# Minibinder designs against a rhodanese-related sulfurtransferase

Target, a rhodanese-related sulfurtransferase from Actinomycetes: MSSNEASLISPAQAAEAQATLIDVRSEKSRIEFGTIAAAIVVDKSDVQTEFGAQNRDRSEPIVVFCGSVKGSGPVVDELKELGYTNVSHIDGGYPAWKEQGLPTVS

Starting binder, 65 residues: SEIEREFDAYFREIRKKYPKLSEVALMYAYDFADQAMELRGLSKKELEDLRKFVTAAVEEYARRQ

Predicted complex (target, then binder):
């Protein structure tokens, strides 16, 4: 079982996780369909810059989401390589979150 | 980029052709386009094949609505 599959959580679990939610989708997708309330935007190319600082808490719980797990999986892997110990991503991505009627902002 | 502009024009055309297309179908199509934009070195033919594939997926969703 790959580390990506082991790190999957449902949209409902993500909503209850009290984690830093990271939207790594394109700007076009965010503008068109909104984002998760309380999520911060992190471009996939900026993960090292945003999360690689030596003094950043590696135990911080982080949930990544994209338009699908194909997009979020590599980000999960990158965060784990940076030493983050509590990293998950959303099964079904943003579409699953929105389809279930969980909070979004635009 | 050129591929971003092509998908922007494409999505404008799709909305015009299918004005009642569900939001879920559109999100699926946008996710596919986002992943295609992360690919590099795609030929003109490969881009056209991707557009046809995305169109087929959108049309299938529209039929199910």
């Amino acid at each position: 079982m790959s580390s990506n599959e082991a790190s999957l959580i449902s949209p409902a679990q993500a909503a209850e996780a009290q984690a830093t939610l990271i939207d790594v989708r394109s700007e076009k997708s965010r503008i068109e369909f909104g984002t998760i309330a309380a999520a911060i935007v992190v471009d996939k190319s900026d993960v090292q810059t945003e999360f690689g600082a030596q003094n950043r808490d590696r135990s911080e719980p982080i949930v990544v989401f994209c338009g699908s797990v194909k997009g979020s999986g590599p980000v999960v892997d990158e965060l784990k390589e940076l030493g983050y110990t509590n990293v998950s991503h959303i099964d079904g991505g943003y579409p699953a979150w929105k389809e279930q009627g969980l909070p979004t902002v635009s | 980029s050129e591929i971003e502009r092509e998908f922007d024009a494409y999505f404008r055309e799709i909305r015009k052709k299918y004005p009642k297309l569900s939001e879920v179908a559109l999100m699926y199509a946008y996710d596919f386009a986002d992943q295609a934009m992360e690919l590099r070195g795609l030929s003109k033919k490969e881009l056209e094949d991707l557009r046809k594939f995305v169109t087929a997926a959108v049309e299938e969703y529209a039929r199910r609505q």

The target site includes helical residues Lys28, Phe33, Lys44, Lys70, Pro95, Lys98 and Glu99, along with loop residues Ser26, Gly67, Ser68 and Gly92. All structures and effects described here come from computation, and none has been measured.

Replacements are always in the binder. Each design is built on and compared with the reference, the best design so far. The first reference is the starting binder, which the prediction cannot place reliably on the target.

## Design 1

Leu26 to His and Gln35 to Phe change helix 2, where no contacts are established. Together they are predicted to destabilize the complex. The placement remains uncertain, offering no structural explanation.

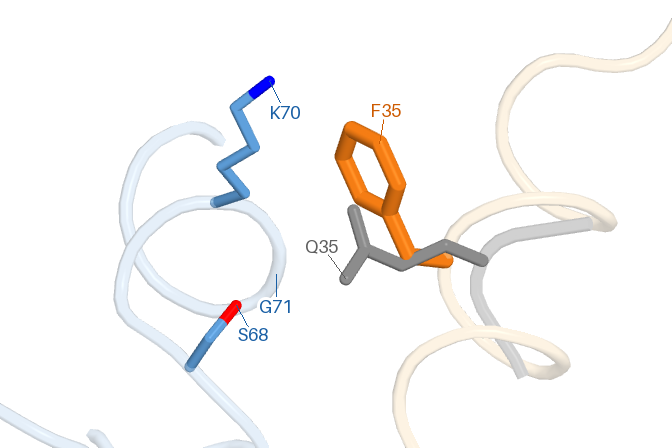
Gln35 to Phe with target Ser68, Lys70 and Gly71, showing the old side chain in gray, the new in orange and target residues in blue. In every panel, a dashed line is a polar contact in that particular model; only those that persist from model to model count as bonds in the text.

## Design 2

Glu23 to Lys and Asp34 to Pro remove acids with no known partners from helix 2. This binder shows a loss of predicted affinity and still has no dependable pose. Proline may disrupt the helix, but its effect is not isolated.

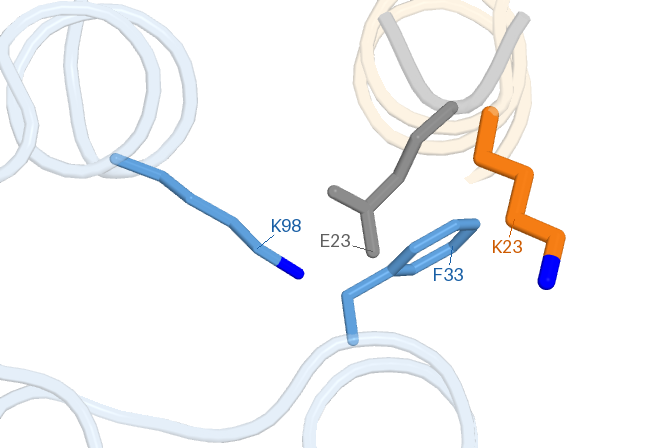
Glu23 to Lys with target Phe33 and Lys98.

## Design 3

Glu23 to Asp shortens an acid, and Met27 to Trp adds bulk one helical turn away. Neither old residue has defined contacts. Predicted binding suffers, and no clear interface emerges to explain why.

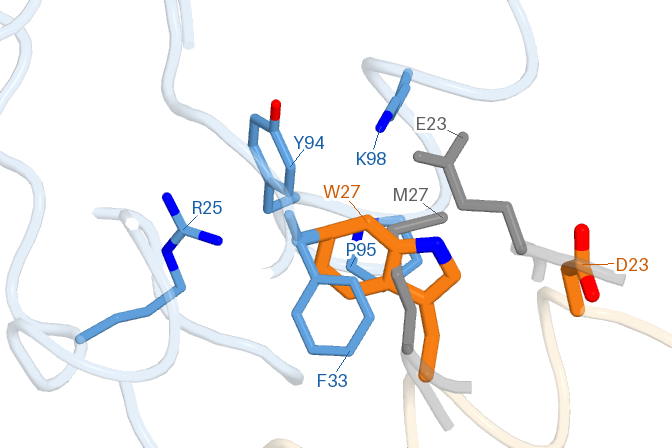
Met27 to Trp and Glu23 to Asp with target Phe33, Pro95 and Lys98.

## Design 4

Leu21 to Asn, in the loop before helix 2, and Met27 to Gln exchange hydrophobic residues without known partners for amides. The modelled grip is tighter, and this design becomes the reference.

A defined pose appears, with Gln27 against target Phe33 and Pro95 and Asn21 making no lasting contact. Glutamine may suit a partly exposed spot, packing with its stem while its tip stays hydrated, though either replacement could be responsible.

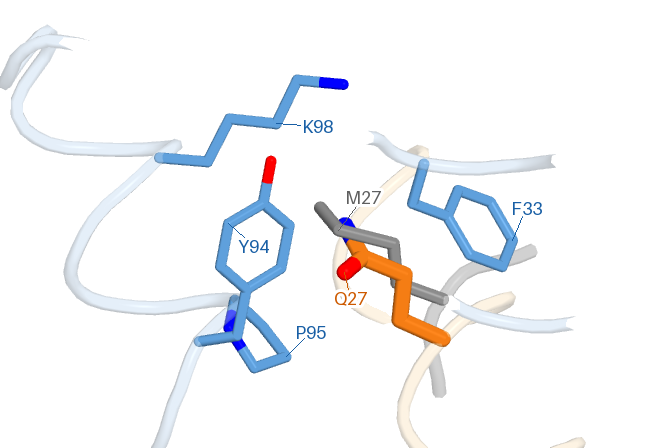
Met27 to Gln with target Phe33, Tyr94, Pro95 and Lys98.

## Design 5

Gln27 to Trp enlarges the side chain lying against target Phe33 and Pro95. The binder is predicted to be less potent at binding, and its placement becomes uncertain again. The rigid indole may fit this space poorly, consistent with design 3.

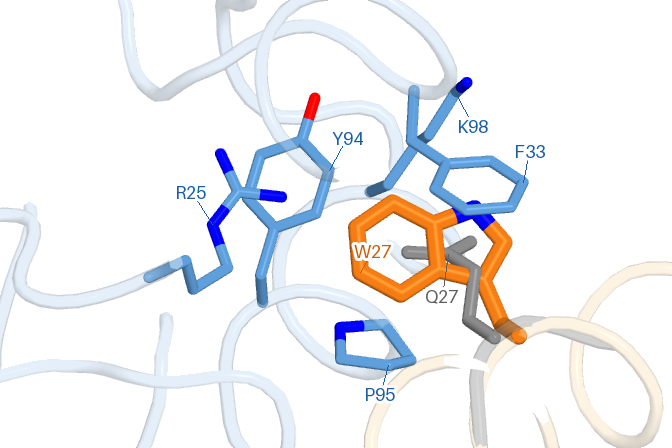
Gln27 to Trp with target Phe33, Tyr94 and Pro95.

## Design 6

Asp31 to Leu replaces a helix 2 residue that touches target Gly67 and hydrogen-bonds to target Ser68. The computed complex is greatly destabilized, and no reliable pose remains. Leucine is similar in shape but cannot accept hydrogen bonds, which this target loop probably requires.

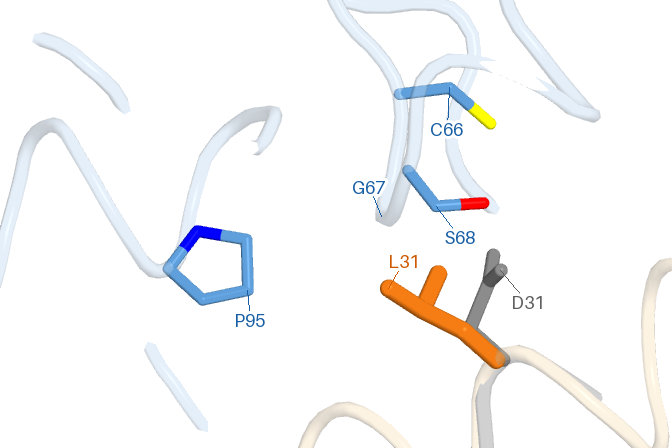
Asp31 to Leu, overlaid on the earlier pose, with target Gly67 and Ser68.

## Design 7

Arg51 to Tyr changes a helix 3 residue with no persistent target contact. Predicted affinity shows a large gain, making this the new reference.

Tyr51 rests against target Lys28. Elsewhere, binder Leu26 meets target Phe33 and binder Tyr30 meets target Lys28 and Glu32, while binder Gln35 loses its hydrogen bond to target Lys44. An aromatic ring likely offers the lysine a surface to lie on, where arginine offered only a like charge.

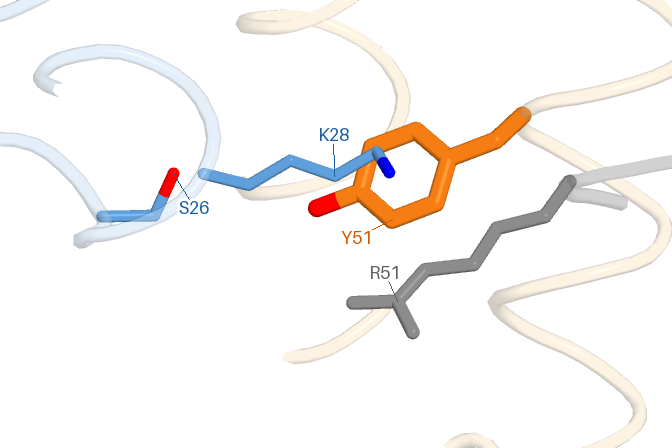
Arg51 to Tyr with target Ser26 and Lys28.

## Design 8

Asp31 to Glu lengthens the acid that hydrogen-bonds to target Ser68 and the Gly67 backbone. Predicted binding suffers badly.

Glu31 keeps the Gly67 contacts but loses the bond to Ser68. Taken with the leucine result, this suggests that the loop needs a hydrogen-bond acceptor at just the reach of aspartate.

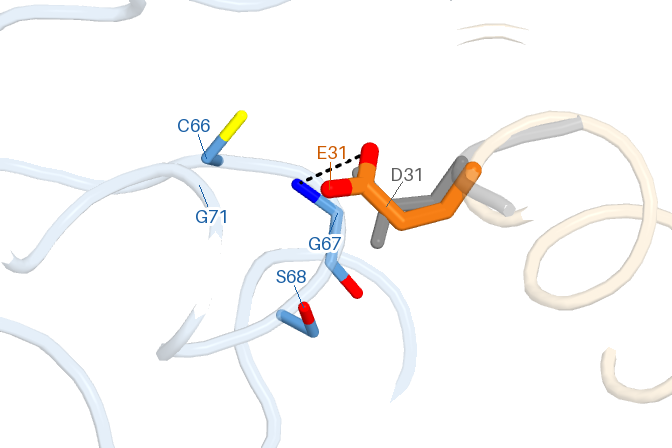
Asp31 to Glu with target Gly67 and Ser68.

## Design 9

Glu23 to Lys and Tyr28 to Phe both alter helix 2. Glu23 touches target Phe33 and forms a salt bridge with target Lys98, while Tyr28 lies on target Pro95 and hydrogen-bonds to the Gly92 backbone.

The modelled grip is much looser, and the binder no longer settles in a clear position. Repulsion from target Lys98, the missing tyrosine hydroxyl, or both could be responsible.

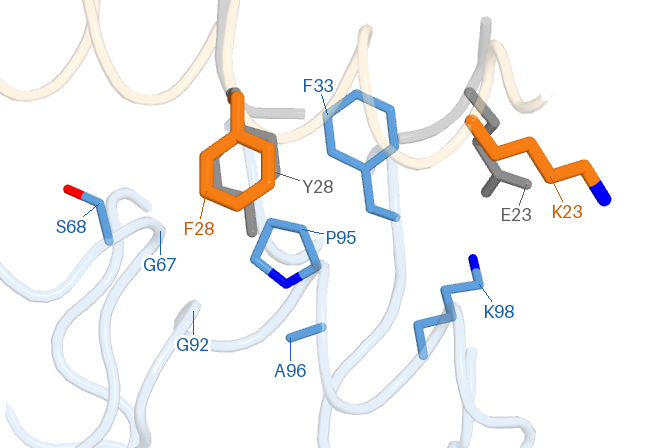
Tyr28 to Phe and Glu23 to Lys, overlaid on the earlier pose, with target Gly92, Pro95 and Lys98.

## Design 10

Glu23 to Asp and Leu26 to Ile are conservative replacements of residues touching target Phe33, with Glu23 also paired to target Lys98. The binder is predicted to be far less potent at binding, and its pose is unresolved. Aspartate may fall short of the lysine, or isoleucine's early branch may fit the helix poorly.

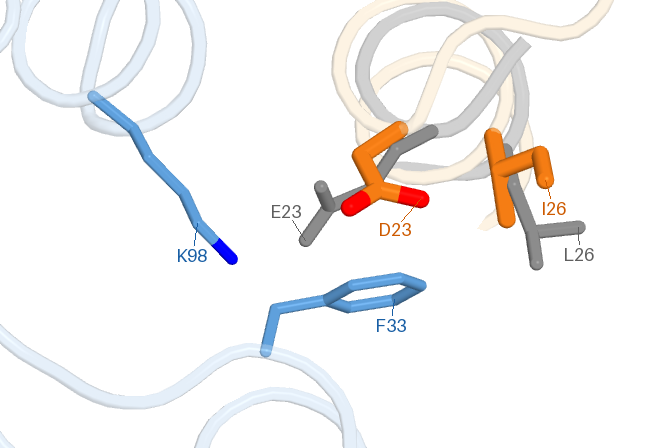
Glu23 to Asp and Leu26 to Ile with target Phe33 and Lys98.

## Design 11

Glu23 to Arg and Gln27 to Lys add positive charge where the old residues contact target Phe33, Pro95 and Lys98. The pair strongly destabilizes the predicted complex.

The binder adopts a different pose, with Arg23 forming a salt bridge to target Glu81 and Lys27 to target Glu78. Target Lys98 may repel these residues from the original site, and the new pairings apparently do not compensate.

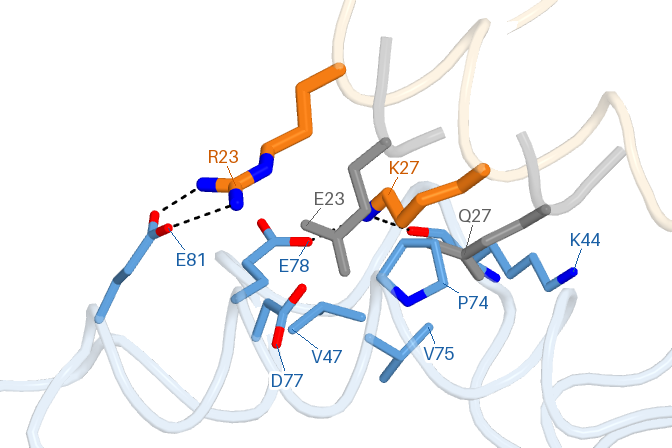
Gln27 to Lys and Glu23 to Arg, with the old binder overlaid on the new pose, near target Lys44, Glu78 and Glu81.

## Design 12

Gln27 to Glu charges the residue on target Phe33 and Pro95. Glu38 to Lys, farther along helix 2, reverses a charge that pairs with target Lys44. Computed affinity falls steeply.

Glu27 keeps its packing, reaches target Tyr94 and gains a salt bridge to target Lys98, whereas Lys38 only grazes target Lys44. The broken Lys44 pairing is a plausible cause, although placing a charge at position 27 could also be costly.

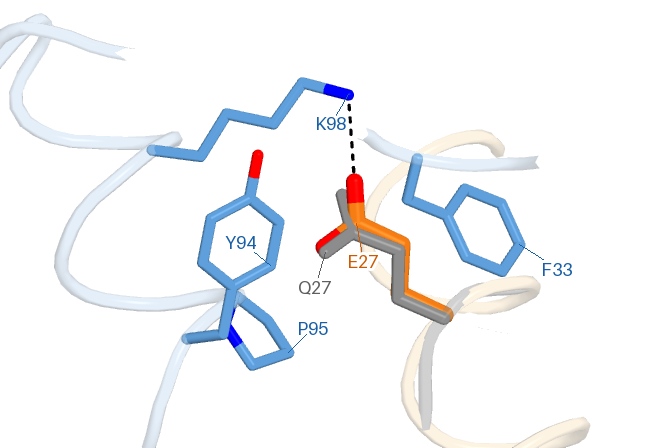
Gln27 to Glu with target Phe33, Tyr94, Pro95 and Lys98.

## Design 13

Tyr30 to Ile and Gln35 to Val put smaller, nonpolar residues in helix 2. Tyr30 contacts target Lys28, Glu32 and Phe33, while Gln35 only brushes target Lys44, Cys66, Lys70 and Gly71. Predicted binding improves, and both replacements enter the reference.

Ile30 retains target Lys28 and Phe33, and Val35 remains marginal. Binder Tyr28 now touches target Gly67, and binder Asp31 adds packing and a backbone hydrogen bond at target Ser68, though binder Asp34 loses its bond to target Ser29. The reduced bulk may let the helix sit closer to the loop.

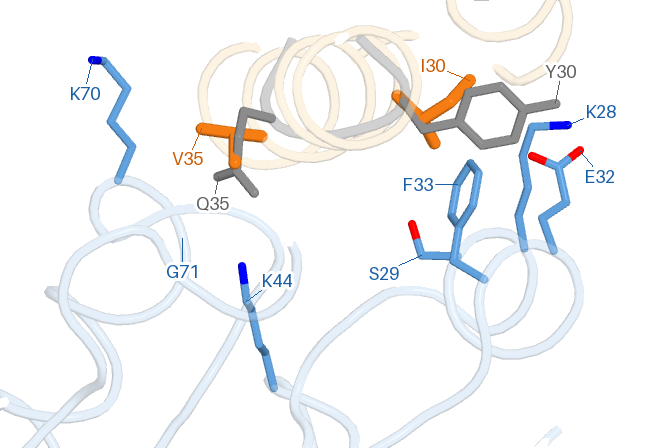
Tyr30 to Ile and Gln35 to Val with target Lys28, Phe33, Lys70 and Gly71.

## Design 14

Ala25 to Leu in helix 2 and Phe53 to Met in helix 3 change residues with no regular target contact. The predicted grip is tighter, so this becomes the reference. Neither new residue engages the target, so contacts do not explain the gain; better packing within the binder is one possibility.

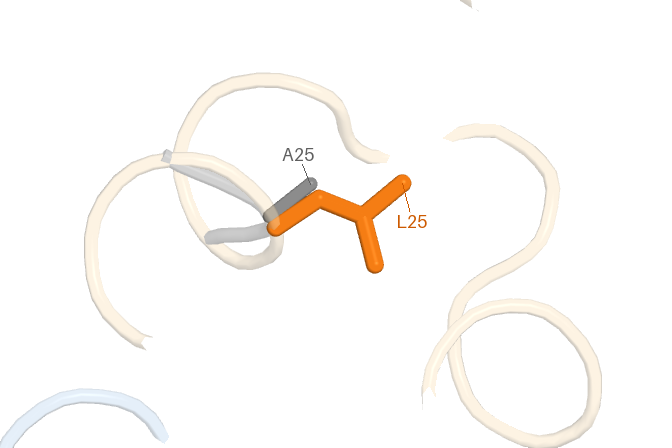
Ala25 to Leu, with no target residue close enough to draw.

## Design 15

Glu23 to Asp shortens the partner of target Lys98, and Leu26 to Arg charges a residue lying on target Phe33. The binder is expected to be much less potent at binding.

Arg26 keeps Phe33 and forms a salt bridge with target Glu32, but Asp23 loses steady contact. Binder Asp34 regains target Ser29, while binder Tyr10, Tyr28 and Ile30 lose target Lys70, Gly67 and Lys28, respectively. The new bonds apparently cannot offset the lost Lys98 pairing and packing.

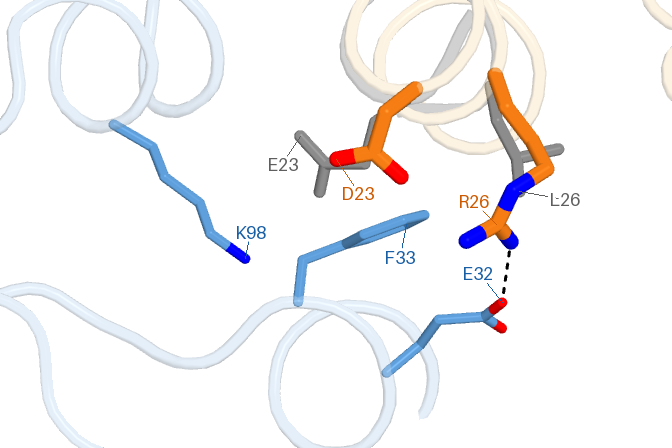
Leu26 to Arg and Glu23 to Asp with target Glu32, Phe33 and Lys98.

## Design 16

Asn21 to Phe replaces a loop residue that just skims target Glu99. This is predicted to destabilize the complex severely, and the pose becomes unreliable. So faint a contact explains little; asparagine may instead support the loop shape leading into helix 2.

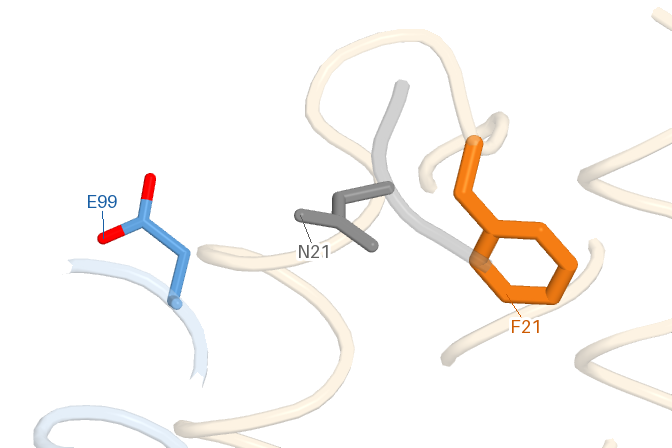
Asn21 to Phe, overlaid on the earlier pose, with target Glu99.

## Design 17

Ile30 to Thr makes the residue against target Lys28 and Phe33 smaller and more polar. Predicted affinity shows a large loss.

Thr30 touches the same partners. Binder Asp34 regains its bond to target Ser29, but binder Asp31 stops packing against target Ser68. Threonine probably offers too little nonpolar surface here, where isoleucine and tyrosine both supply more.

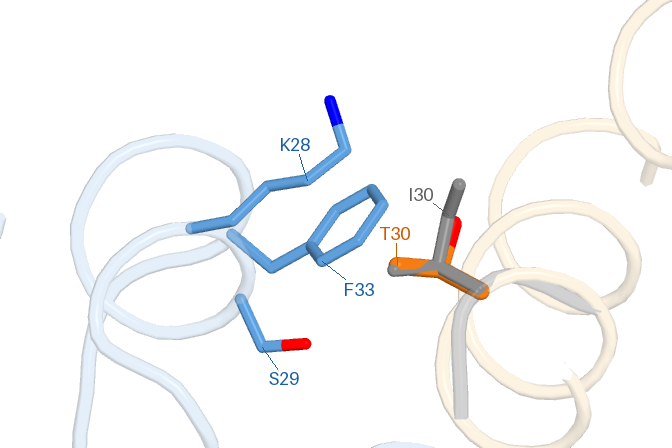
Ile30 to Thr with target Lys28, Ser29 and Phe33.

## Design 18

Tyr18 to Gln removes a loop ring resting on target Glu99, and Glu23 to Pro removes the acid paired with target Lys98. Modelled binding suffers heavily, with no trustworthy pose. Losing either contact could matter, as could proline's constraint on the backbone.

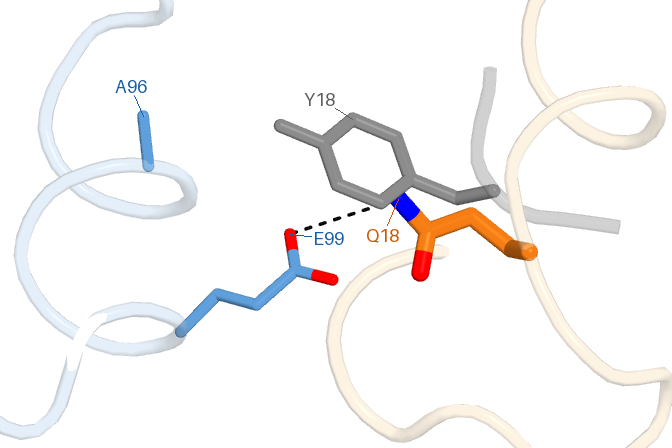
Tyr18 to Gln with target Ala96 and Glu99.

## Design 19

Glu23 to Asp and Tyr51 to Ser shorten the partners of target Lys98 and Lys28, respectively. The computed grip is far looser.

Asp23 hardly reaches target Phe33 and Lys98, and Ser51 makes no stable contact. Binder Asn21 gains a hydrogen bond to target Glu99, but binder Ile30, Asp31 and Glu38 lose packing on target Lys28, Ser68 and Lys44. Shortening side chains at opposite edges likely loosens the interface between them.

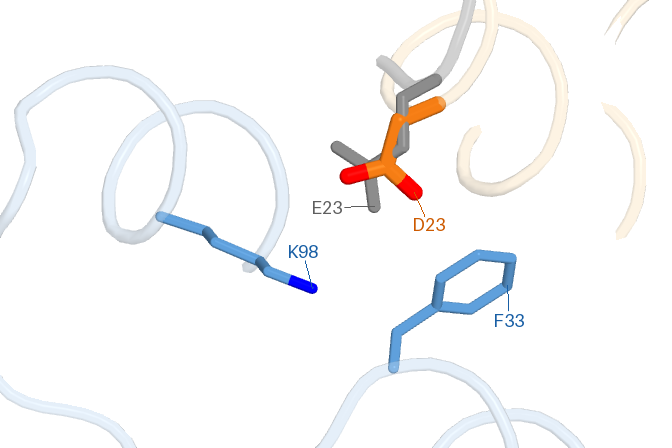
Glu23 to Asp with target Phe33 and Lys98.

## The final binder

The best overall is design 14: SEIEREFDAYFREIRKKYPKNSEVLLQYAIDFADVAMELRGLSKKELEDLYKMVTAAVEEYARRQ

It carries Leu21 to Asn, Ala25 to Leu, Met27 to Gln, Tyr30 to Ile, Gln35 to Val, Arg51 to Tyr and Phe53 to Met. It is predicted to bind far better than the start, with a confidently modelled interface.

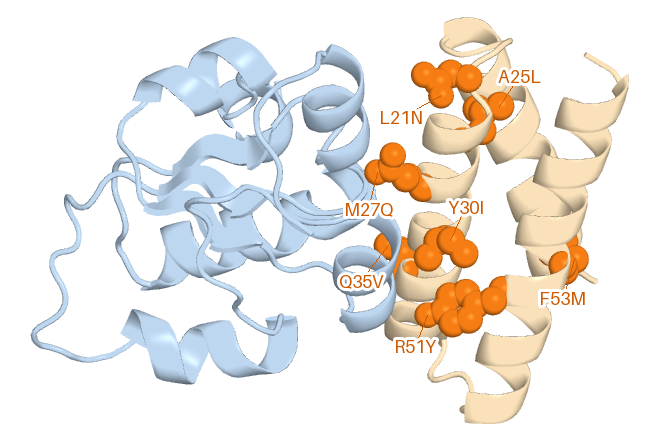
The final complex, with the target in pale blue, the binder in pale orange and side chains that differ from the start as orange spheres.

## What this target wants

The predictions favor an interface carried by binder helix 2. At its center, Asp31 hydrogen-bonds to the target's Gly67–Ser68 loop, and neither a longer acid nor leucine substitutes. Binder Leu26, Gln27 and Ile30 cover target Phe33, favoring moderate size at 27 and ample nonpolar surface at 30. In helix 3, the aromatic Tyr51 is favored against target Lys28.

Binder Glu23 and Glu38 supply long acids for target Lys98 and Lys44, and binder Tyr28 offers a ring to target Pro95 and a hydroxyl to the Gly92 backbone. These preferences are less certain because those positions were only changed alongside others.

The predictions disfavor phenylalanine at binder position 21, tryptophan at 27 and threonine at 30. Designs that shorten Glu23 or put positive charge opposite the target's lysines also fare poorly, even when they gain a salt bridge elsewhere.